User: An arginine sits at the very tip of this target, a VRR-NUC domain from Staphylococcaceae, just past a largely nonpolar helical surface. How does my minibinder meet it?

Target: MGPEKRVENKIRKFLEDNGAFVMKTHGGSPGVPVGIPDLFSIYRGIALFIEVKREKGGRVKPIQIAQIDSLKQHGTIAIVANDVSYVEDIIETIDTLITEGAWKNIQTAINMANEMGVKR

Starting binder: MTFKEELLEISRMMNKVYDAEESGKISEEEAIKRIKKLAIKLVEVIEYHAKLGKGDEQYLSIV

The predicted pose of the binder on its target:
């Protein structure tokens, strides 16, 4: 098992254990954009895209960065993760924002900033 | 203050503005002005954390 696959397996297991939908995006398949992150997940109705890298020496290609930036513009969570801890932190953040009733306010603020043309 | 804590603080500030408008303490025009300022601050917080790539914190993109 390769070092990137080891990280991917930990992330998939963590997400699945927490009740998330998880699927692998098969880059190069018909209809799949070049550079799309390796994993797509839905957690509590929130879309997550995760570019998985090995723990050390992993590189993010320019096209992968471009796809992550594009996904962010669509209002999704898109990250690079070389360790399951980054995904654990995301899940904890989502849970807290929902529990505190903050998720709606954050979405409202982002939409309002976009309408005003605030550059990101 | 962590990224999560900053987001929660902005959310609380938005709720205070809404409450002040509903109670008549401030006008709708003043409430809109304050909410716009908070929205700008929220985008700045997101961009700051996204650029830093801190090893101990995940950045969250809501965009």

Reply: The binder's first helix lies along the target from T93 to A109, and its second reaches M112, M116 and that arginine, R120. A loop forms the binder's tail. All structures and binding changes here are computed predictions, with no laboratory measurement behind them.

User: Would swapping the starting binder for the E57->F variant improve our hit?

Reply: Yes, a large predicted improvement, and it becomes the working design. In the binder's tail, E57 only grazes target Y86, while F57 shows no consistent partner in this comparison. The second helix also loses packing against target I110 and A113, so the contacts don't explain the gain.

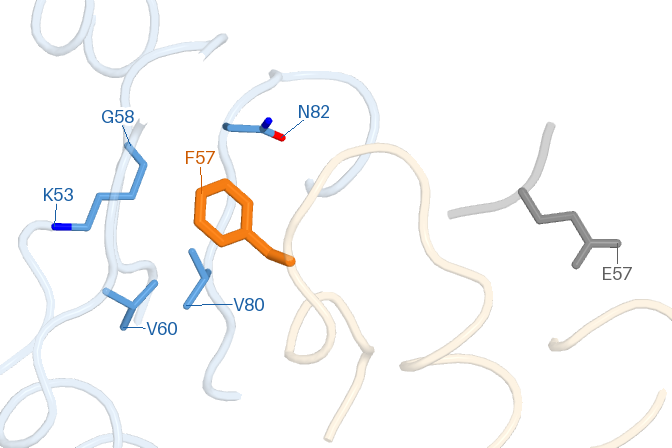
E57->F near target K53, G58 and V80, with the old side chain gray, the new one orange and target residues blue. Dashes in these pictures mark polar contacts in a single prediction; some don't hold up in repeat predictions, and the text doesn't count them.

User: Will S61->V let the binder engage the target more strongly?

Reply: No, much less strongly in the prediction, so S61 stays. This tail serine brushes target K72, A78 and I79. Valine settles against K72, but the binder shifts, trading several contacts and losing first-helix packing with target L97 and T108.

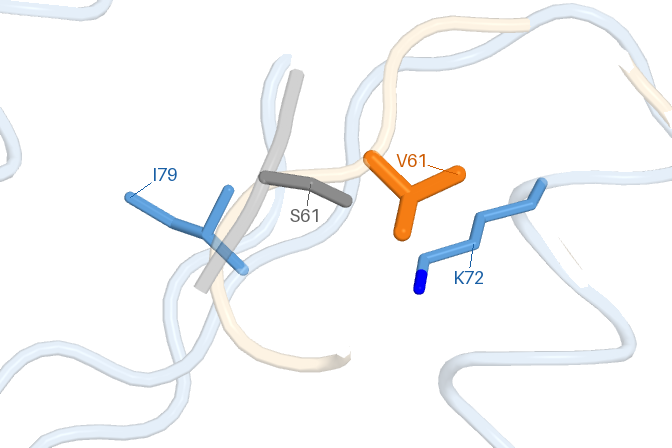
S61->V beside target K72 and I79.

User: Can you tell me whether K4->A damages the interface?

Reply: It doesn't: predicted binding benefits, and A4 joins the working design. This first-helix position keeps its packing with target T93 and T96 but gives up a salt bridge to E92. A small, helix-favoring side chain may be all it needs.

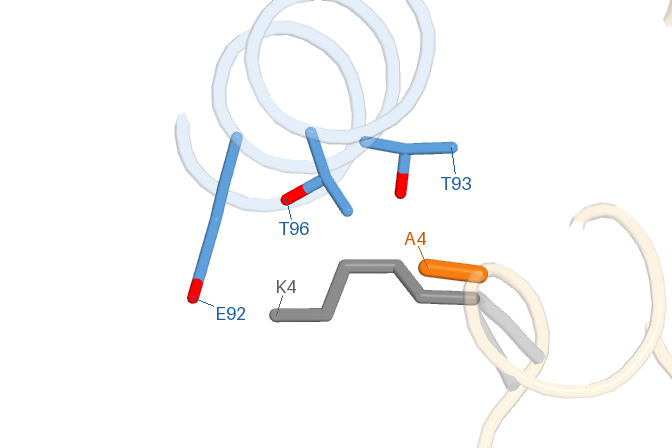
K4->A beside target E92, T93 and T96.

User: Would I10->N + D56->R + Y59->V help or hurt?

Reply: Hurt, badly, by prediction, so none is kept. The first helix loses I10's light touch on target I106. In the tail, D56's hydrogen bond to the target's G57 backbone disappears, and position 59 grazes target K72 instead of V80. The binder moves, and no single substitution can be blamed.

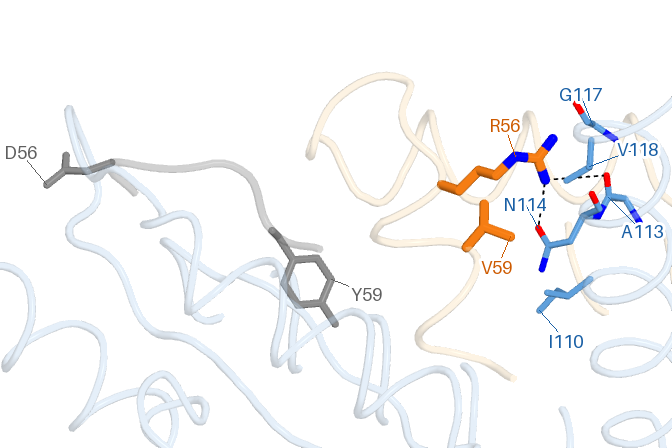
D56->R and Y59->V with target I110, A113 and V118.

User: Would replacing the working design with the V63->H variant be an improvement?

Reply: No, a large predicted setback. The binder's last residue, V63, rests against target W103 and I110 and makes a backbone hydrogen bond to R120. The more polar histidine keeps none of this, which may be why the binder shifts.

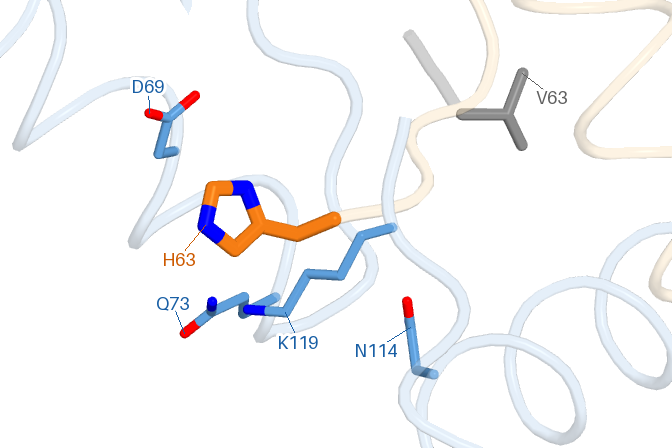
V63->H with target D69, Q73, N114 and K119.

User: Will V43->F give a stronger hold?

Reply: No, a weaker one is predicted. V43, on the second helix, meets target V118 and R120. Phenylalanine also reaches I110 and A113, yet the added contact brings no benefit, perhaps because the ring is too bulky here.

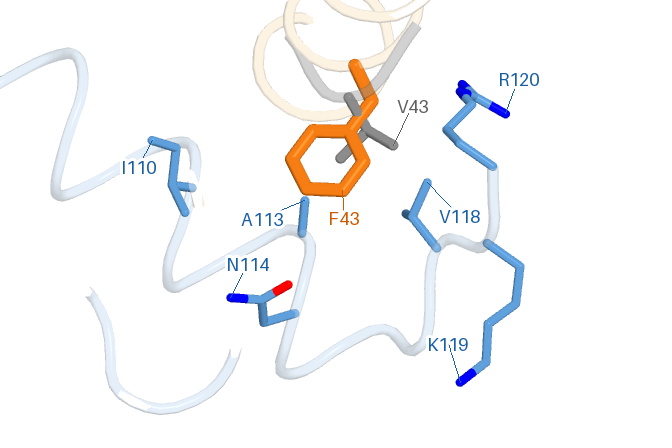
V43->F among target I110, A113, V118 and R120.

User: Does I46->E + D56->G + Q58->N damage the interface?

Reply: No, binding is expected to benefit, and all three enter the working design. On the second helix, I46 only skims target I110 and R120, whereas E46 forms a salt bridge with R120. In the tail, G56 gives up the hydrogen bond to target G57 and brushes I79 and I90, while position 58 has no stable partner either way. The binder repositions, bringing its F57 against target I77. The charge pair is a plausible contributor, though this design doesn't isolate it.

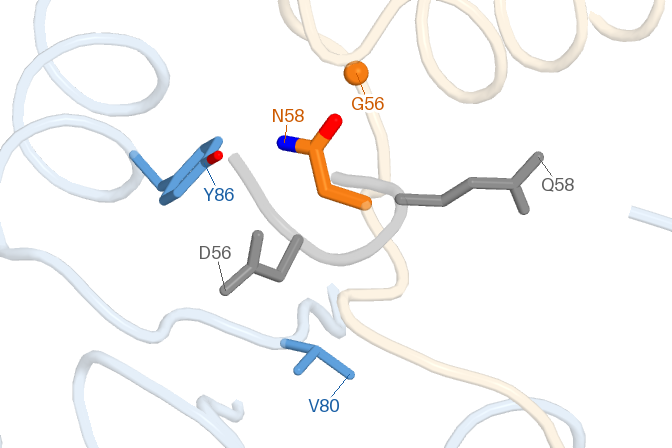
D56->G and Q58->N with target V80 and Y86.

User: Would K36->R help or hurt the interaction?

Reply: Neither, really, in the prediction, so K36 stays. Both long, positive side chains reach from the second helix to lie against target M112 and M116.

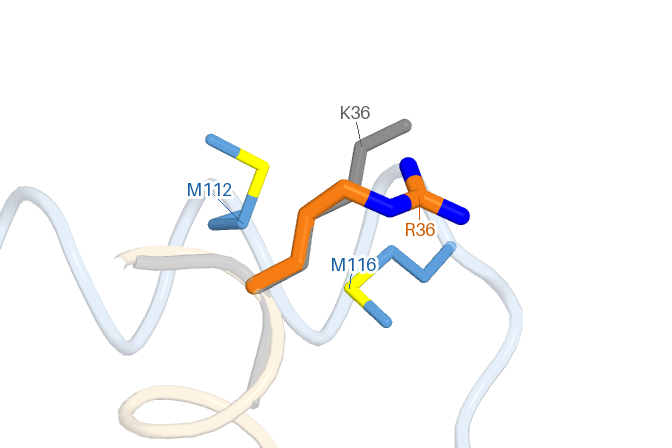
K36->R beside target M112 and M116.

User: Would switching to Y18->L + V43->W + E46->T improve our hit?

Reply: No, a major computed setback. The first helix loses Y18's glancing contact with target N105 and T108. W43 keeps valine's partners, but T46 cannot form the salt bridge to target R120, and the binder shifts. That lost pairing may matter, though the effects are entangled.

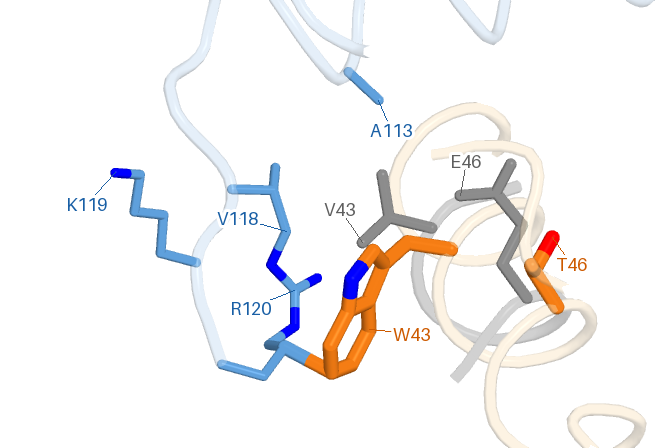
V43->W and E46->T with target A113, V118 and R120.

User: Will V43->W alone make the binder engage more strongly?

Reply: No, less strongly, as modelled. Tryptophan retains target V118 and R120 and adds K119, including a hydrogen bond to its backbone. Since phenylalanine also fares worse, the position seems to prefer compact valine to a large ring.

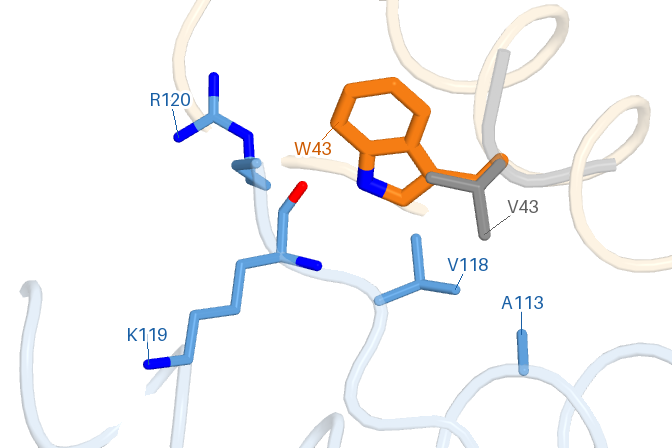
V43->W beside target V118, K119 and R120.

User: Can you say whether K36->I harms the interface?

Reply: Predicted binding holds, and the working design is unchanged. Isoleucine meets target M112 and M116 just as lysine and arginine do, suggesting that these methionines want hydrocarbon contact and care little about charge.

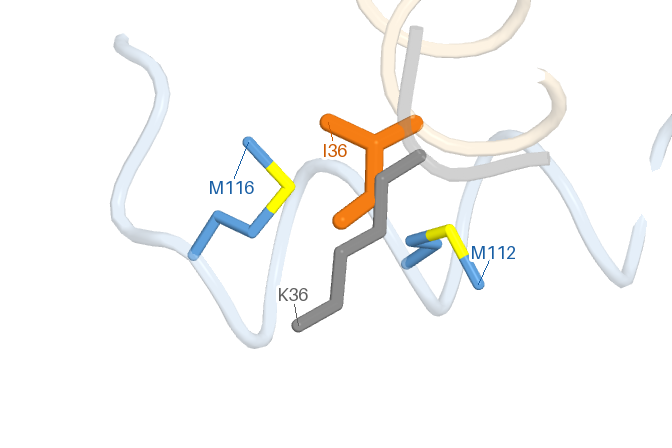
K36->I beside target M112 and M116.

User: Does E46->Y help or hurt?

Reply: It hurts greatly in the prediction. Tyrosine only brushes target I110 and R120, with no negative charge to replace the salt bridge. The binder moves, and its F57 leaves target I77.

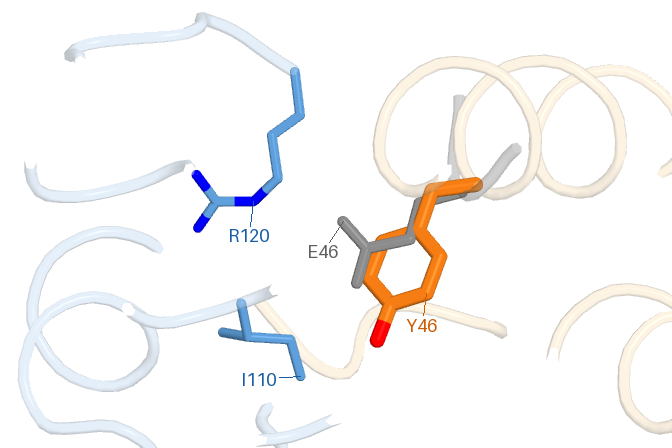
E46->Y beside target I110 and R120.

User: Would the L42->K variant improve on the working design?

Reply: No, a predicted setback. L42, on the second helix, nestles against target I106 and I110. Lysine exchanges I106 for A109, and the bridge from binder E46 to target R120 breaks. A charge is probably unwelcome on this nonpolar patch.

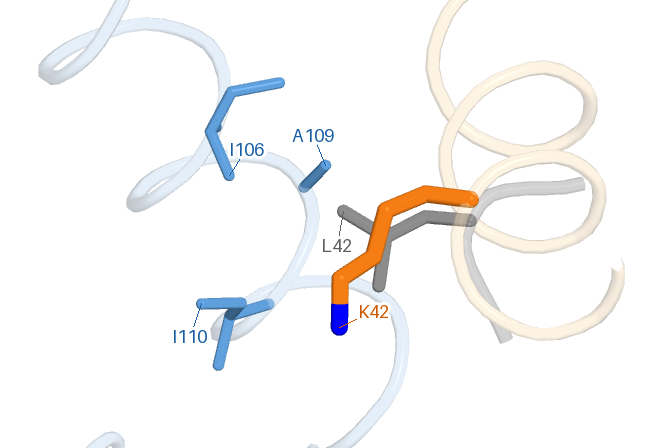
L42->K among target I106, A109 and I110.

User: Will L7->Y strengthen engagement?

Reply: No, it is expected to weaken it. Both residues reach from the first helix to target L97 and I106, and the tail even gains packing. The contacts leave this unexplained, though a polar-tipped ring may fit those aliphatic neighbors less well.

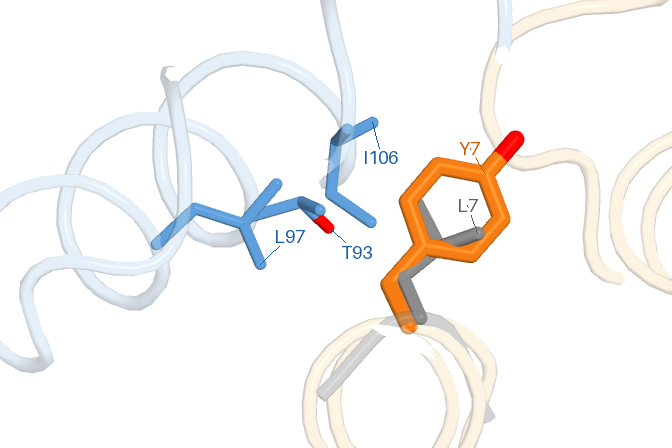
L7->Y among target T93, L97 and I106.

User: Is E46->M damaging to the interface?

Reply: Yes, predicted binding suffers severely. Methionine finds no lasting partner, and the binder shifts, losing tail contacts with target I77 and V80. It has roughly glutamate's reach without its charge, which points to the salt bridge with target R120 as what matters.

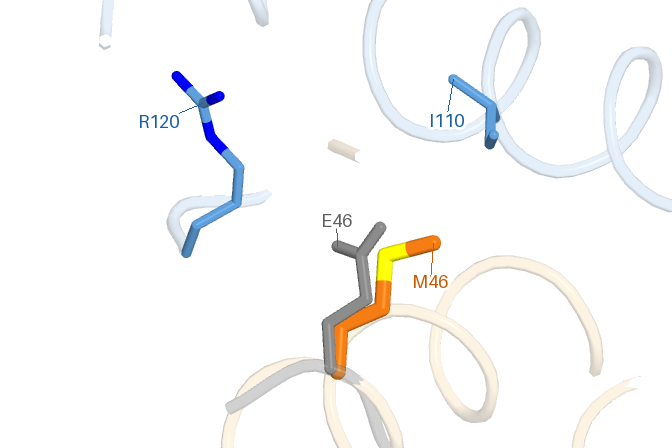
E46->M beside target I110 and R120.

User: Would S11->L + F57->Y + S61->Y help or hurt?

Reply: Hurt, by a wide predicted margin. In the working design, S11 on the first helix sits against target A102 and hydrogen bonds to N105, while the tail's F57 meets target I77 and its S61 has no regular partner. The variant cannot be placed reliably on the target, so its contacts offer no explanation.

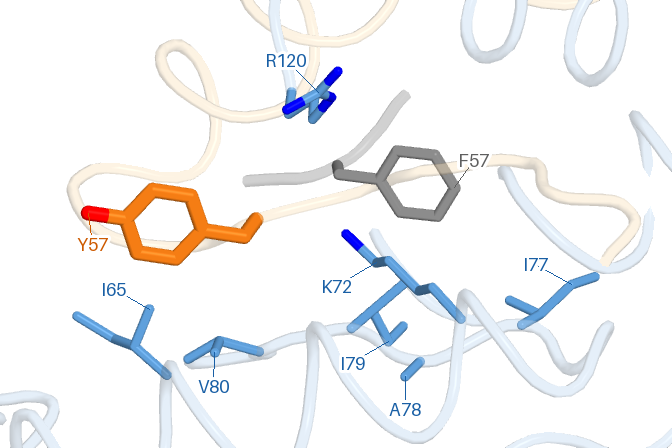
F57->Y with target K72, I77 and V80.

User: Would trading the working design for L7->Y + N58->H + V63->L improve things?

Reply: No, a computed setback. Y7 keeps leucine's contacts with target L97 and I106. Two tail positions currently without stable partners find some: H58 grazes target K72, and L63 rests on target V80. L7->Y is unfavorable alone, so it may account for the loss.

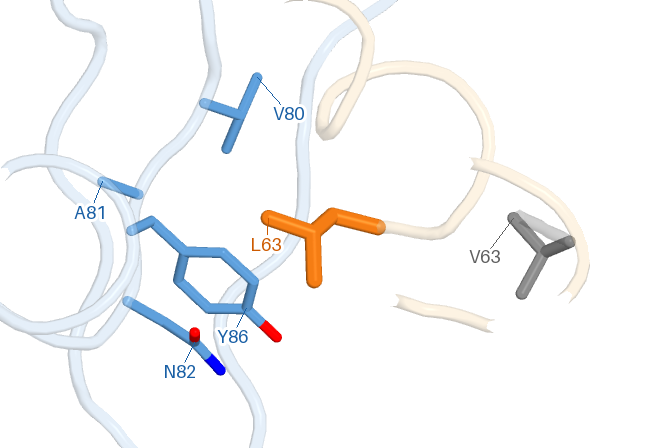
V63->L with target V80, N82 and Y86.

User: Which design ranks highest overall?

Reply: The one carrying K4->A + I46->E + D56->G + E57->F + Q58->N. It is predicted to bind far better than the start, with a confidently modelled interface.

Final binder: MTFAEELLEISRMMNKVYDAEESGKISEEEAIKRIKKLAIKLVEVEEYHAKLGKGGFNYLSIV

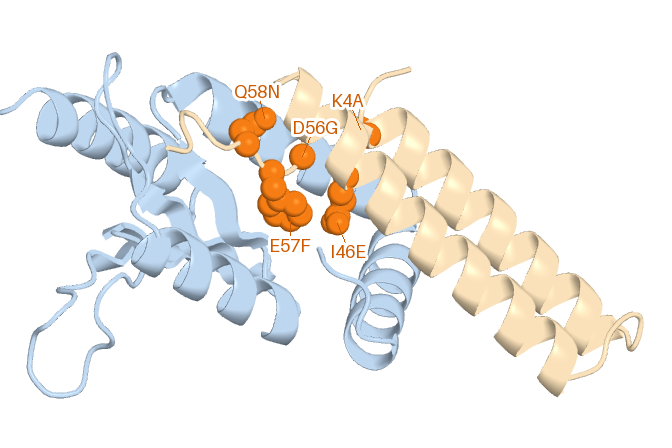
The final complex, with the target pale blue, the binder pale orange and side chains that differ from the start as orange spheres.

User: What does this target want from a binder?

Reply: The predictions favor aliphatic packing along its helices and a negative charge facing its R120. Binder E46 supplies that charge, and tyrosine or methionine there fares far worse. Leucine suits binder positions 7 and 42, against target L97, I106 and I110, and valine suits 43, beside target V118. Alanine is preferred to lysine at 4, while 36 accepts lysine, arginine or isoleucine. Binder S11 and N15 hydrogen bond to target N105, though neither is varied alone.

In the tail, the predictions favor phenylalanine over glutamate at 57, with binder Y59 and L60 covering target V80. They argue against large rings at 43, tyrosine at 7, lysine at 42, valine at 61 and histidine at 63, even where such a substitution adds contacts.